# Designing a minibinder against a putative acetyltransferase

The starting design is a 93-residue minibinder that lays one strand alongside a strand of its target, a putative acetyltransferase from Pseudomonadota.

Target sequence: MNIRKAQAEDHQALLSIWEQSVRASHNFLSEQDIQSLLPVVRDQALSNLEVWVLCGEALEPIGFMGFDNNKLEALFISPSRFRQGGGKLMLKYARKLKGALQVDVNEQNPRAVAFYLSNGFVVTGRSPTDSQGLPFPLLHLHEISRHEQLTRTI

Starting binder: MKKINVKVIMFYEYKDGKIVYYKTINIKGEAKSKEEAEKIIEKIKEIVLKQLEEFAKKADSPDYLAAIAQIPYKIEDEPYKLITITIEKEKEN

Modelled complex:
């Protein structure tokens, strides 16, 4: 897997990755919610954020992340590529680019919350609504760069 | 003497589809040296791991994550460091 800066020709693939990932991981969103977010991602996020692409072995896009300075505004991986270390690889790359990161994560997405907490992010706050005022609570997370990780299976 | 500042945050992954916060503990102390302070941190890590394993065995959680604990700590004026402990359950295939 390799990481590179996004180009305009990537945007269609990245939008497809976003939609597939959100449908798999954001069960609290209705179809109407997803459809209302799709033009925001297509027309604003992909154009306005600093976007980096995770590529598979055939150089095809399999994930992406978007930054506003040190705030990680988006991190999405194709559902077919989940749990292959792509998310952790992107966070390592992001820390090298931006230093200690900030991220907001939907409280209702427990898999993403667990991902960030296990990768050196701590909860610093909570908002009862998202950035657009919709009733989707956010946890505010901050990365601690000196991080030791221990995992046990029971 | 070296001042030690430790915060323990324990998370249970699920009750009713959400992360349940168990408790937060703040520990302040002193040690004779940085090396001795680091040994104290390692002992705290071992204690937290054992407690988290006990909670995870009783948790009604999904098979990909049973519990998480975070130990942000600071020795003197050094930047915060973090130890994260994750307990996963074996997946049913």
């Amino acid at each position: 897997m390799n990481i590179r800066k996004a180009q305009a020709e990537d945007h269609q693939a990245l939008l497809s990755i976003w939609e597939q990932s959100v449908r798999a991981s954001h069960n609290f969103l209705s179809e109407q919610d997803i459809q209302s977010l799709l033009p925001v991602v297509r027309d604003q996020a992909l154009s306005n954020l600093e976007v980096w692409v995770l590529c598979g072995e055939a150089l095809e896009p399999i994930g992406f992340m978007g930054f506003d300075n040190n705030k990680l505004e988006a991190l999405f991986i194709s559902p077919s590529r989940f749990r292959q270390g792509g998310g952790k690889l992107m966070l390592k790359y992001a820390r090298k680019l931006k230093g200690a990161l900030q991220v907001d994560v939907n409280e209702q997405n427990p898999r993403a919350v667990a991902f960030y907490l296990s990768n050196g992010f701590v909860v610093t706050g909570r908002s009862p609504t998202d950035s657009q005022g919709l009733p989707f609570p956010l946890l505010h997370l901050h990365e601690i760069s000196r991080h030791e990780q221990l995992t046990r299976t029971i | 003497m070296k001042k030690i500042n430790v915060k323990v945050i324990m998370f249970y992954e699920y009750k009713d589809g959400k992360i349940v916060y168990y408790k937060t503990i703040n520990i302040k102390g002193e040690a004779k040296s940085k090396e001795e302070a680091e040994k104290i941190i390692e002992k705290i890590k071992e204690i937290v791991l054992k407690q988290l394993e006990e909670f995870a065995k009783k948790a009604d959680s999904p098979d990909y994550l049973a519990a998480i604990a975070q130990i942000p700590y600071k020795i003197e004026d050094e930047p915060y460091k973090l130890i994260t402990i994750t307990i996963e359950k074996e997946k049913e295939n």

All structures and binding changes here come from computational prediction, with nothing measured. Residues numbered above 100 are the target's; the rest are the binder's unless stated.

The binder's fourth strand, from Leu82 to Glu90, makes backbone hydrogen bonds along target residues Arg146 to Ile154. Its other strands rest against the target helix spanning Pro110 to Leu117. From the binder's helix, Lys45 and Glu53 form salt bridges with Glu148 and Arg152.

## Q70N

Gln70, in the third strand, rests on Leu117 and hydrogen-bonds to the backbone of Leu117 and Phe121. This variant is predicted to bind worse than the start. Asn70 bonds to Val123 instead, and the binder shifts, losing contacts with Leu117 and Ala114. The shorter amide probably cannot reach the original partners.

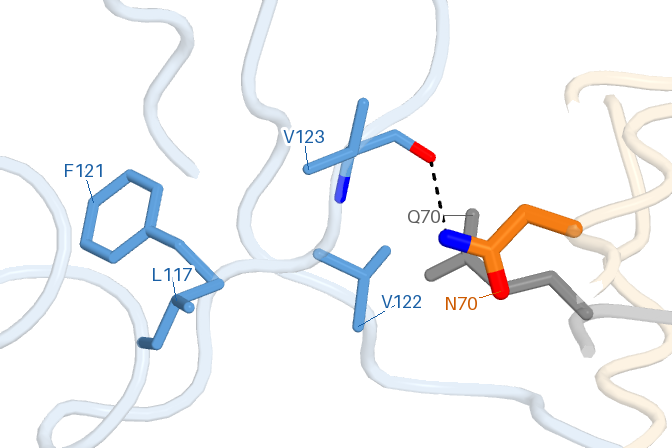
Q70N near the target's Leu117, Phe121 and Val123, with the old side chain gray, the new one orange and target residues blue. These views use one predicted model apiece and draw its polar contacts as dashes; the text goes by what most predictions agree on, which may be fewer bonds.

## L82I

Leu82 nestles against Gly120, Val122, Ile144 and His147. In this variant, the predicted interaction is greatly weakened, and no reliable pose emerges. Isoleucine branches next to the backbone, which may crowd this site.

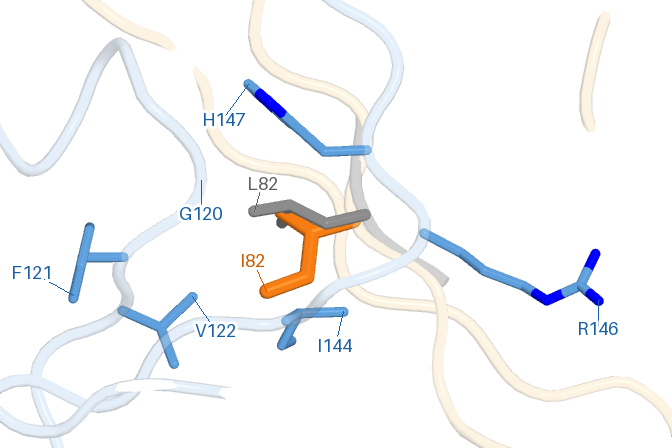
L82I, overlaid on the earlier pose, beside Val122, Ile144 and His147.

## I19L, Y21F and K89L

In the second strand, Ile19 contacts Val113 and Tyr21 grazes Val123; in the fourth, Lys89 lies on Ile154. Against the current lead, this variant is predicted to bind tighter, and all three changes carry forward. Leu19 meets Pro110 and Ala114, Phe21 has no stable partner, and Leu89 stays on Ile154. Leucine plausibly suits these nonpolar surfaces, though no single change can be credited.

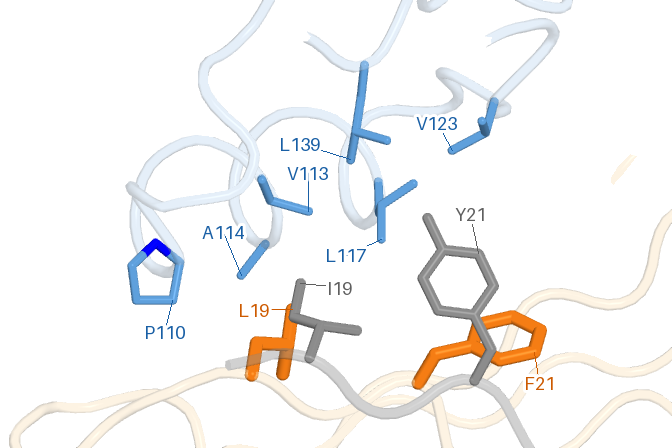
I19L and Y21F near Pro110, Ala114 and Val123.

## F21Y, Q70N and L89K

Phe21 has no regular contact, Gln70 bonds to Leu117 and Phe121, and Leu89 covers Ile154. The predicted consequence is weakened binding. Asn70 touches Val122 without those hydrogen bonds, and Lys89 only skims Ile154. Q70N, already unfavorable alone, probably contributes.

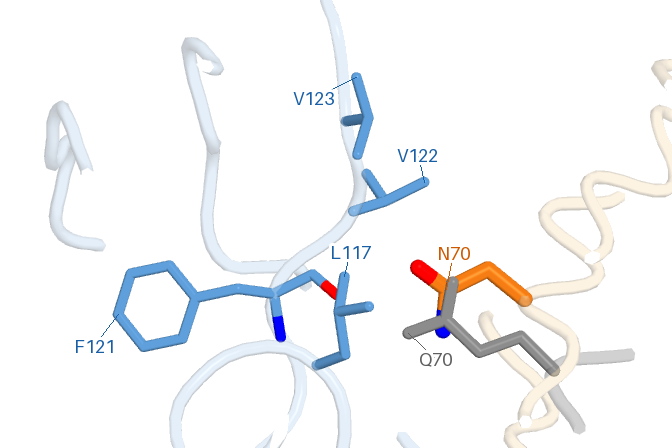
Q70N near Leu117, Phe121 and Val122.

## K18F, D63Q, L65W and E88T

Lys18 brushes Pro110, Asp63 forms a salt bridge with Arg111, Leu65 contacts Ala114, and Glu88 leans on Thr151. The modelled interface is far less stable afterward, with no convincing pose. Tryptophan's bulk or the lost charge pair could be responsible.

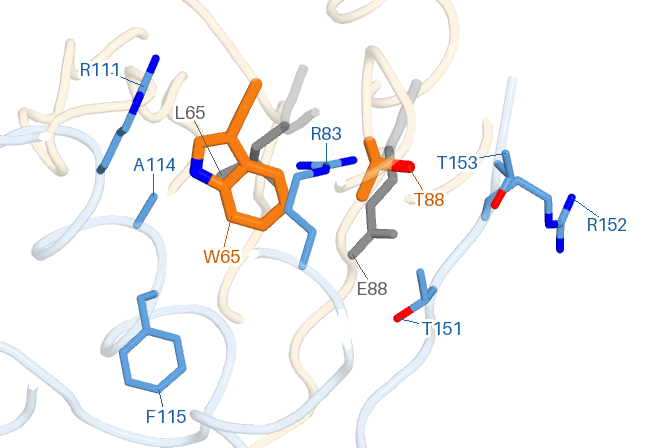
E88T and L65W, overlaid on the earlier pose, near Ala114 and Thr151.

## L82E

Leu82 still sits among Val122, Ile144 and His147. This variant is expected to bind far worse, and it finds no dependable pose. Burying a carboxylate among largely nonpolar neighbors is probably costly.

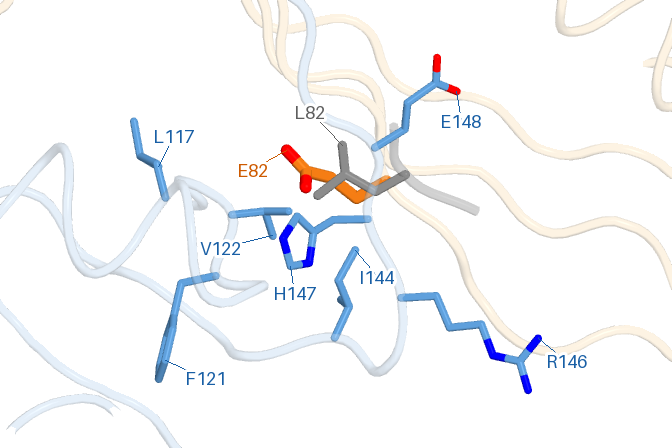
L82E beside Val122, Ile144 and His147.

## Y80R, I85R and E88K

Tyr80 grazes Arg146, Ile85 rests on Leu150, and Glu88 contacts Thr151. Here the computed interaction is sharply weakened, leaving the pose uncertain. The added positive charges may be repelled by Arg146 and Arg152.

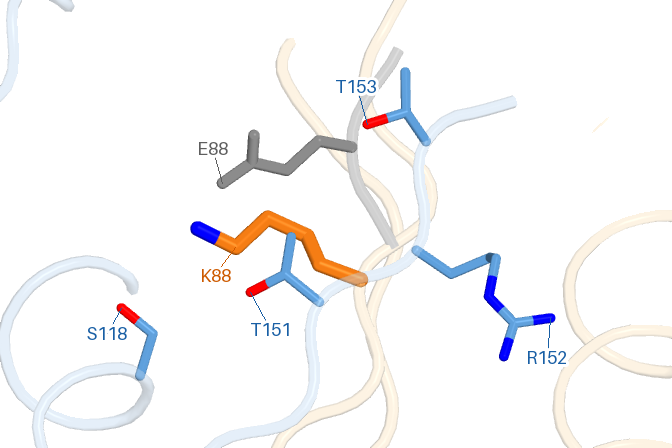
E88K, overlaid on the earlier pose, near Thr151 and Arg152.

## F11L, G17A, P62G and L89V

Phe11 lies on Leu117 and Leu89 on Ile154, while Gly17 skims Pro110 and Pro62 has no consistent partner. Compared with the current lead, predicted binding is weaker. Leu11 and Val89 hardly reach the target, suggesting that smaller side chains leave gaps.

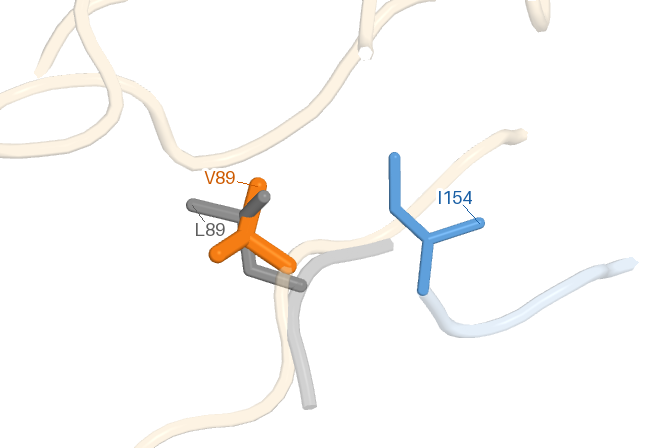
L89V beside Ile154, with the old binder overlaid on the new pose.

## E13Y, L19I and P79N

Glu13 brushes Pro110, Leu19 contacts Pro110 and Ala114, and Pro79 meets Arg146. The expected consequence is much weaker binding, without a credible pose. The starting design accommodates Ile19, so the other changes, or the combination, seem likelier causes.

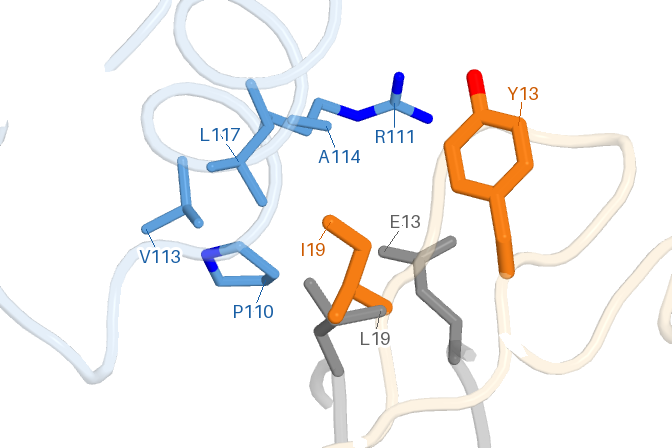
L19I and E13Y near Pro110, Val113 and Ala114.

## E13D

Glu13, in the first strand, only just reaches Pro110. After this change, the modelled interface is about as stable as before, and the current lead stays. Asp13 makes no lasting contact, so this acid probably contributes little.

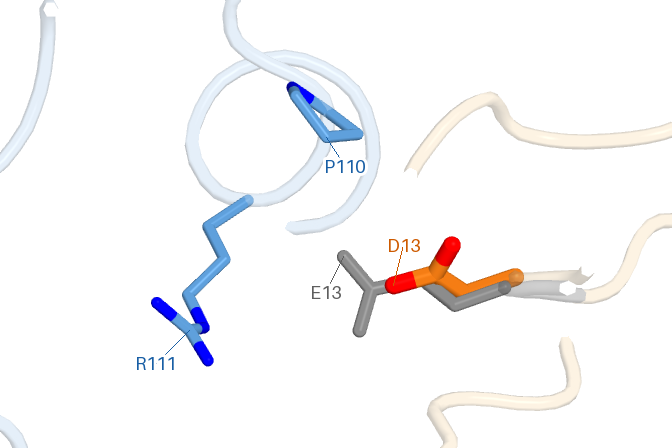
E13D near Pro110 and Arg111.

## K57A, I68K, Q70M and K81F

Lys57 grazes Ile154, Ile68 contacts Ala114, Gln70 bonds to the target backbone, and Lys81 lies against Arg146. This variant is predicted to bind much worse, with no trustworthy pose. Methionine cannot replace glutamine's hydrogen bonds, and Lys68 would bring charge to a nonpolar spot; either might matter.

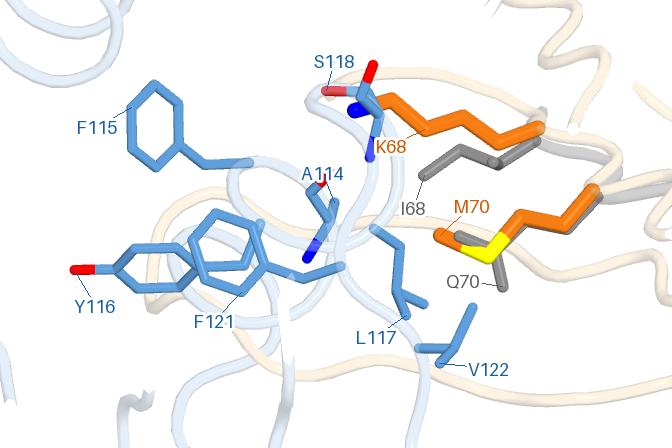
Q70M and I68K, overlaid on the earlier pose, near Ala114, Leu117 and Phe121.

## I9F, Y64F, Q70H and L82A

Ile9 has no stable partner, Tyr64 touches the target's Arg83, Gln70 bonds to Leu117 and Phe121, and Leu82 sits against Val122 and Ile144. In this variant, the predicted interaction is strengthened, making it the current lead.

The binder shifts, giving up contacts with Arg111 and Ala114. Phe9 covers Val123 through Gly125, Phe21 reaches Arg126, and His70 bonds to Val123's backbone. Ala82 preserves the strand pairing, while Phe64 has no steady contact. Aromatic packing on the Val123 strand may explain the gain, but the changes are not tested separately.

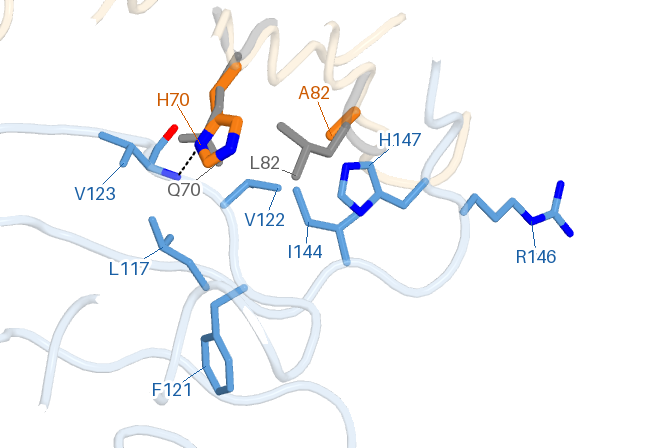
L82A and Q70H near Val122, Val123 and Ile144, with the old binder overlaid on the new pose.

## F21Y, E53K, H70Q and T86D

Phe21 contacts Val123, Arg126 and Leu139, Glu53 pairs with Arg152, His70 spans Leu117, Val122 and Val123, and Thr86 touches Thr151. Against the current lead, this variant is computed to bind far more weakly. Tyr21 keeps only Arg126, Gln70 packs less widely, and Lys53 loses the salt bridge. These losses apparently outweigh Asp86's new hydrogen bond to Gln149.

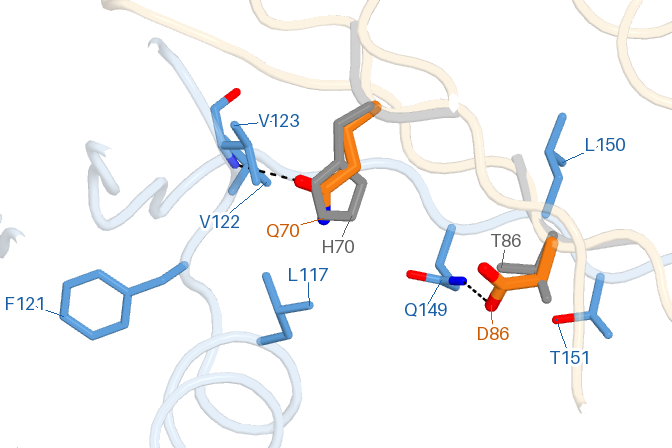
H70Q and T86D near Val122, Val123, Gln149 and Thr151.

## F9H, F21S and A56Y

Phe9 and Phe21 flank Val123, while Ala56 skims Ile154. The predicted consequence is greatly weakened binding and no settled pose. Replacing both phenylalanines with polar residues probably strips away important nonpolar packing.

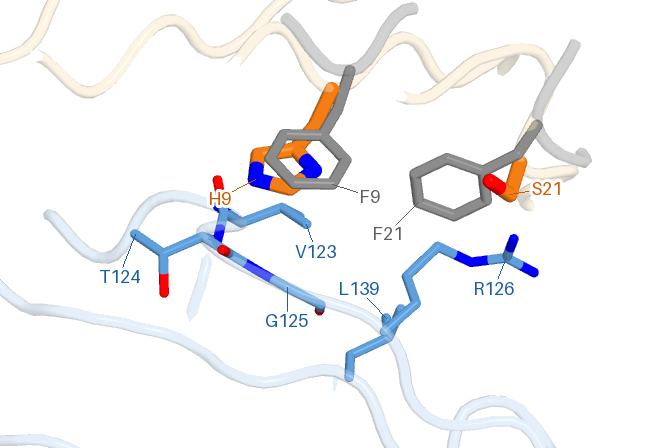
F9H and F21S, overlaid on the earlier pose, near Val123, Arg126 and Leu139.

## K18H

Lys18, in the second strand, lightly touches Pro110. The modelled interface is more stable after this change, which joins the current lead. His18 touches Pro110 just as lightly, and His70 loses Leu117, so the contacts do not explain the gain.

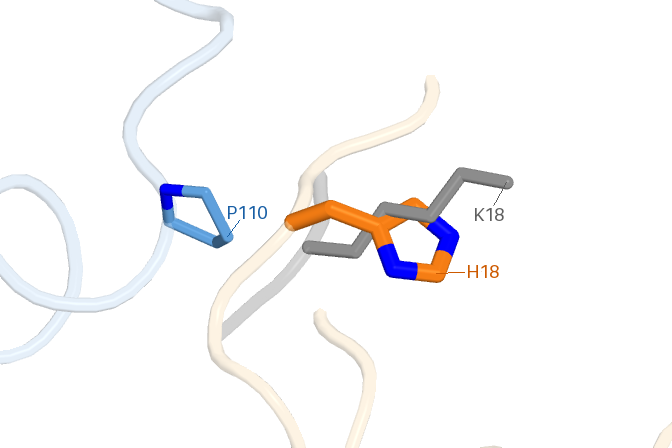
K18H beside Pro110.

## G17M, F21M and I87L

Gly17 grazes the Pro110 helix, Phe21 contacts Val123, Arg126 and Leu139, and Ile87 lies on Arg152 and Ile154. This variant is expected to bind far worse. Leu87 keeps its partners, but Met21 scarcely reaches its own. Met17 meets Ala114 while Leu19 loses Val113 and Leu117, suggesting that added bulk pries the sheet away.

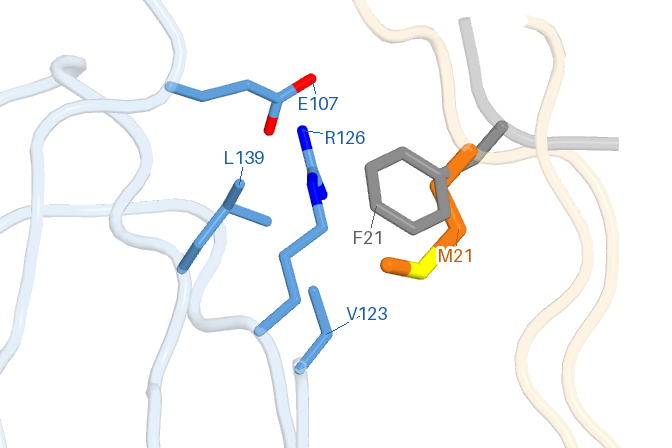
F21M near Val123, Arg126 and Leu139.

## L19F

Leu19 now rests on Val113 and Leu117. In this variant, the computed interaction is weakened. Phe19 touches the same residues, so the contacts give no clear reason; the ring may fit less comfortably.

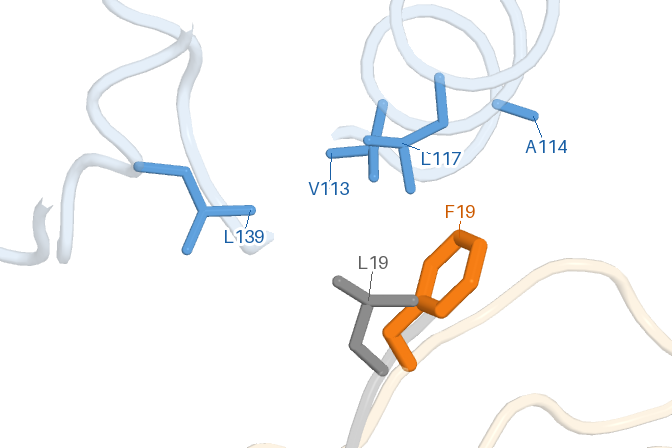
L19F beside Val113 and Leu117.

## F9E

Phe9 lies across Val123, Thr124 and Gly125. Relative to the current lead, predicted binding is far weaker, and no reliable pose remains. This isolated change suggests that a charged side chain cannot replace the ring's broad packing.

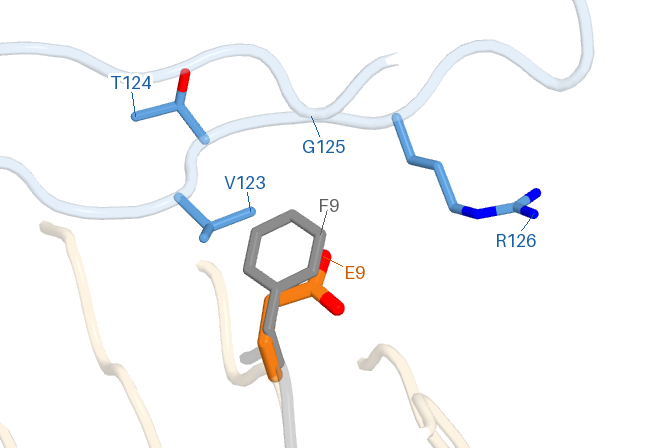
F9E near Val123, Thr124 and Gly125.

## The resulting design

The best design is the K18H variant, which also carries I9F, I19L, Y21F, Y64F, Q70H, L82A and K89L. It is predicted to bind far better than the start, with a confidently modelled interface.

Final binder: MKKINVKVFMFYEYKDGHLVFYKTINIKGEAKSKEEAEKIIEKIKEIVLKQLEEFAKKADSPDFLAAIAHIPYKIEDEPYKAITITIELEKEN

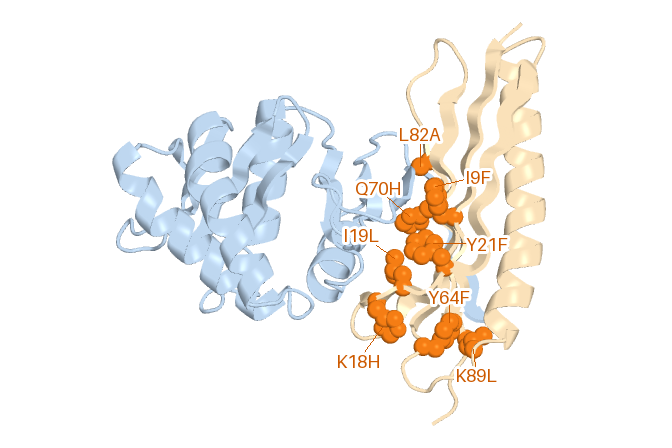
The final complex, with the target pale blue, the binder pale orange and side chains differing from the start as orange spheres.

## What this target wants

The predictions favor a binder strand, residues 82 to 90, paired with the target backbone from Arg146 to Ile154. Position 82 accommodates leucine or, in the shifted pose, alanine. Leu89 covers Ile154, and Lys45 keeps its salt bridge with Glu148.

On the neighboring surface, they favor phenylalanines at 9 and 21 around Val123, leucine at 19 against Val113 and Leu117, and a residue at 70 that both packs and bonds to the target backbone, as histidine does. Histidine at 18 also helps, for unclear reasons.

The single changes to avoid are glutamate at 9 or 82, isoleucine at 82, asparagine at 70 and phenylalanine at 19. With less certainty, since they come from combined changes, the predictions also disfavor replacing Phe21, shrinking Leu89 and adding positive charge near Arg146 and Arg152.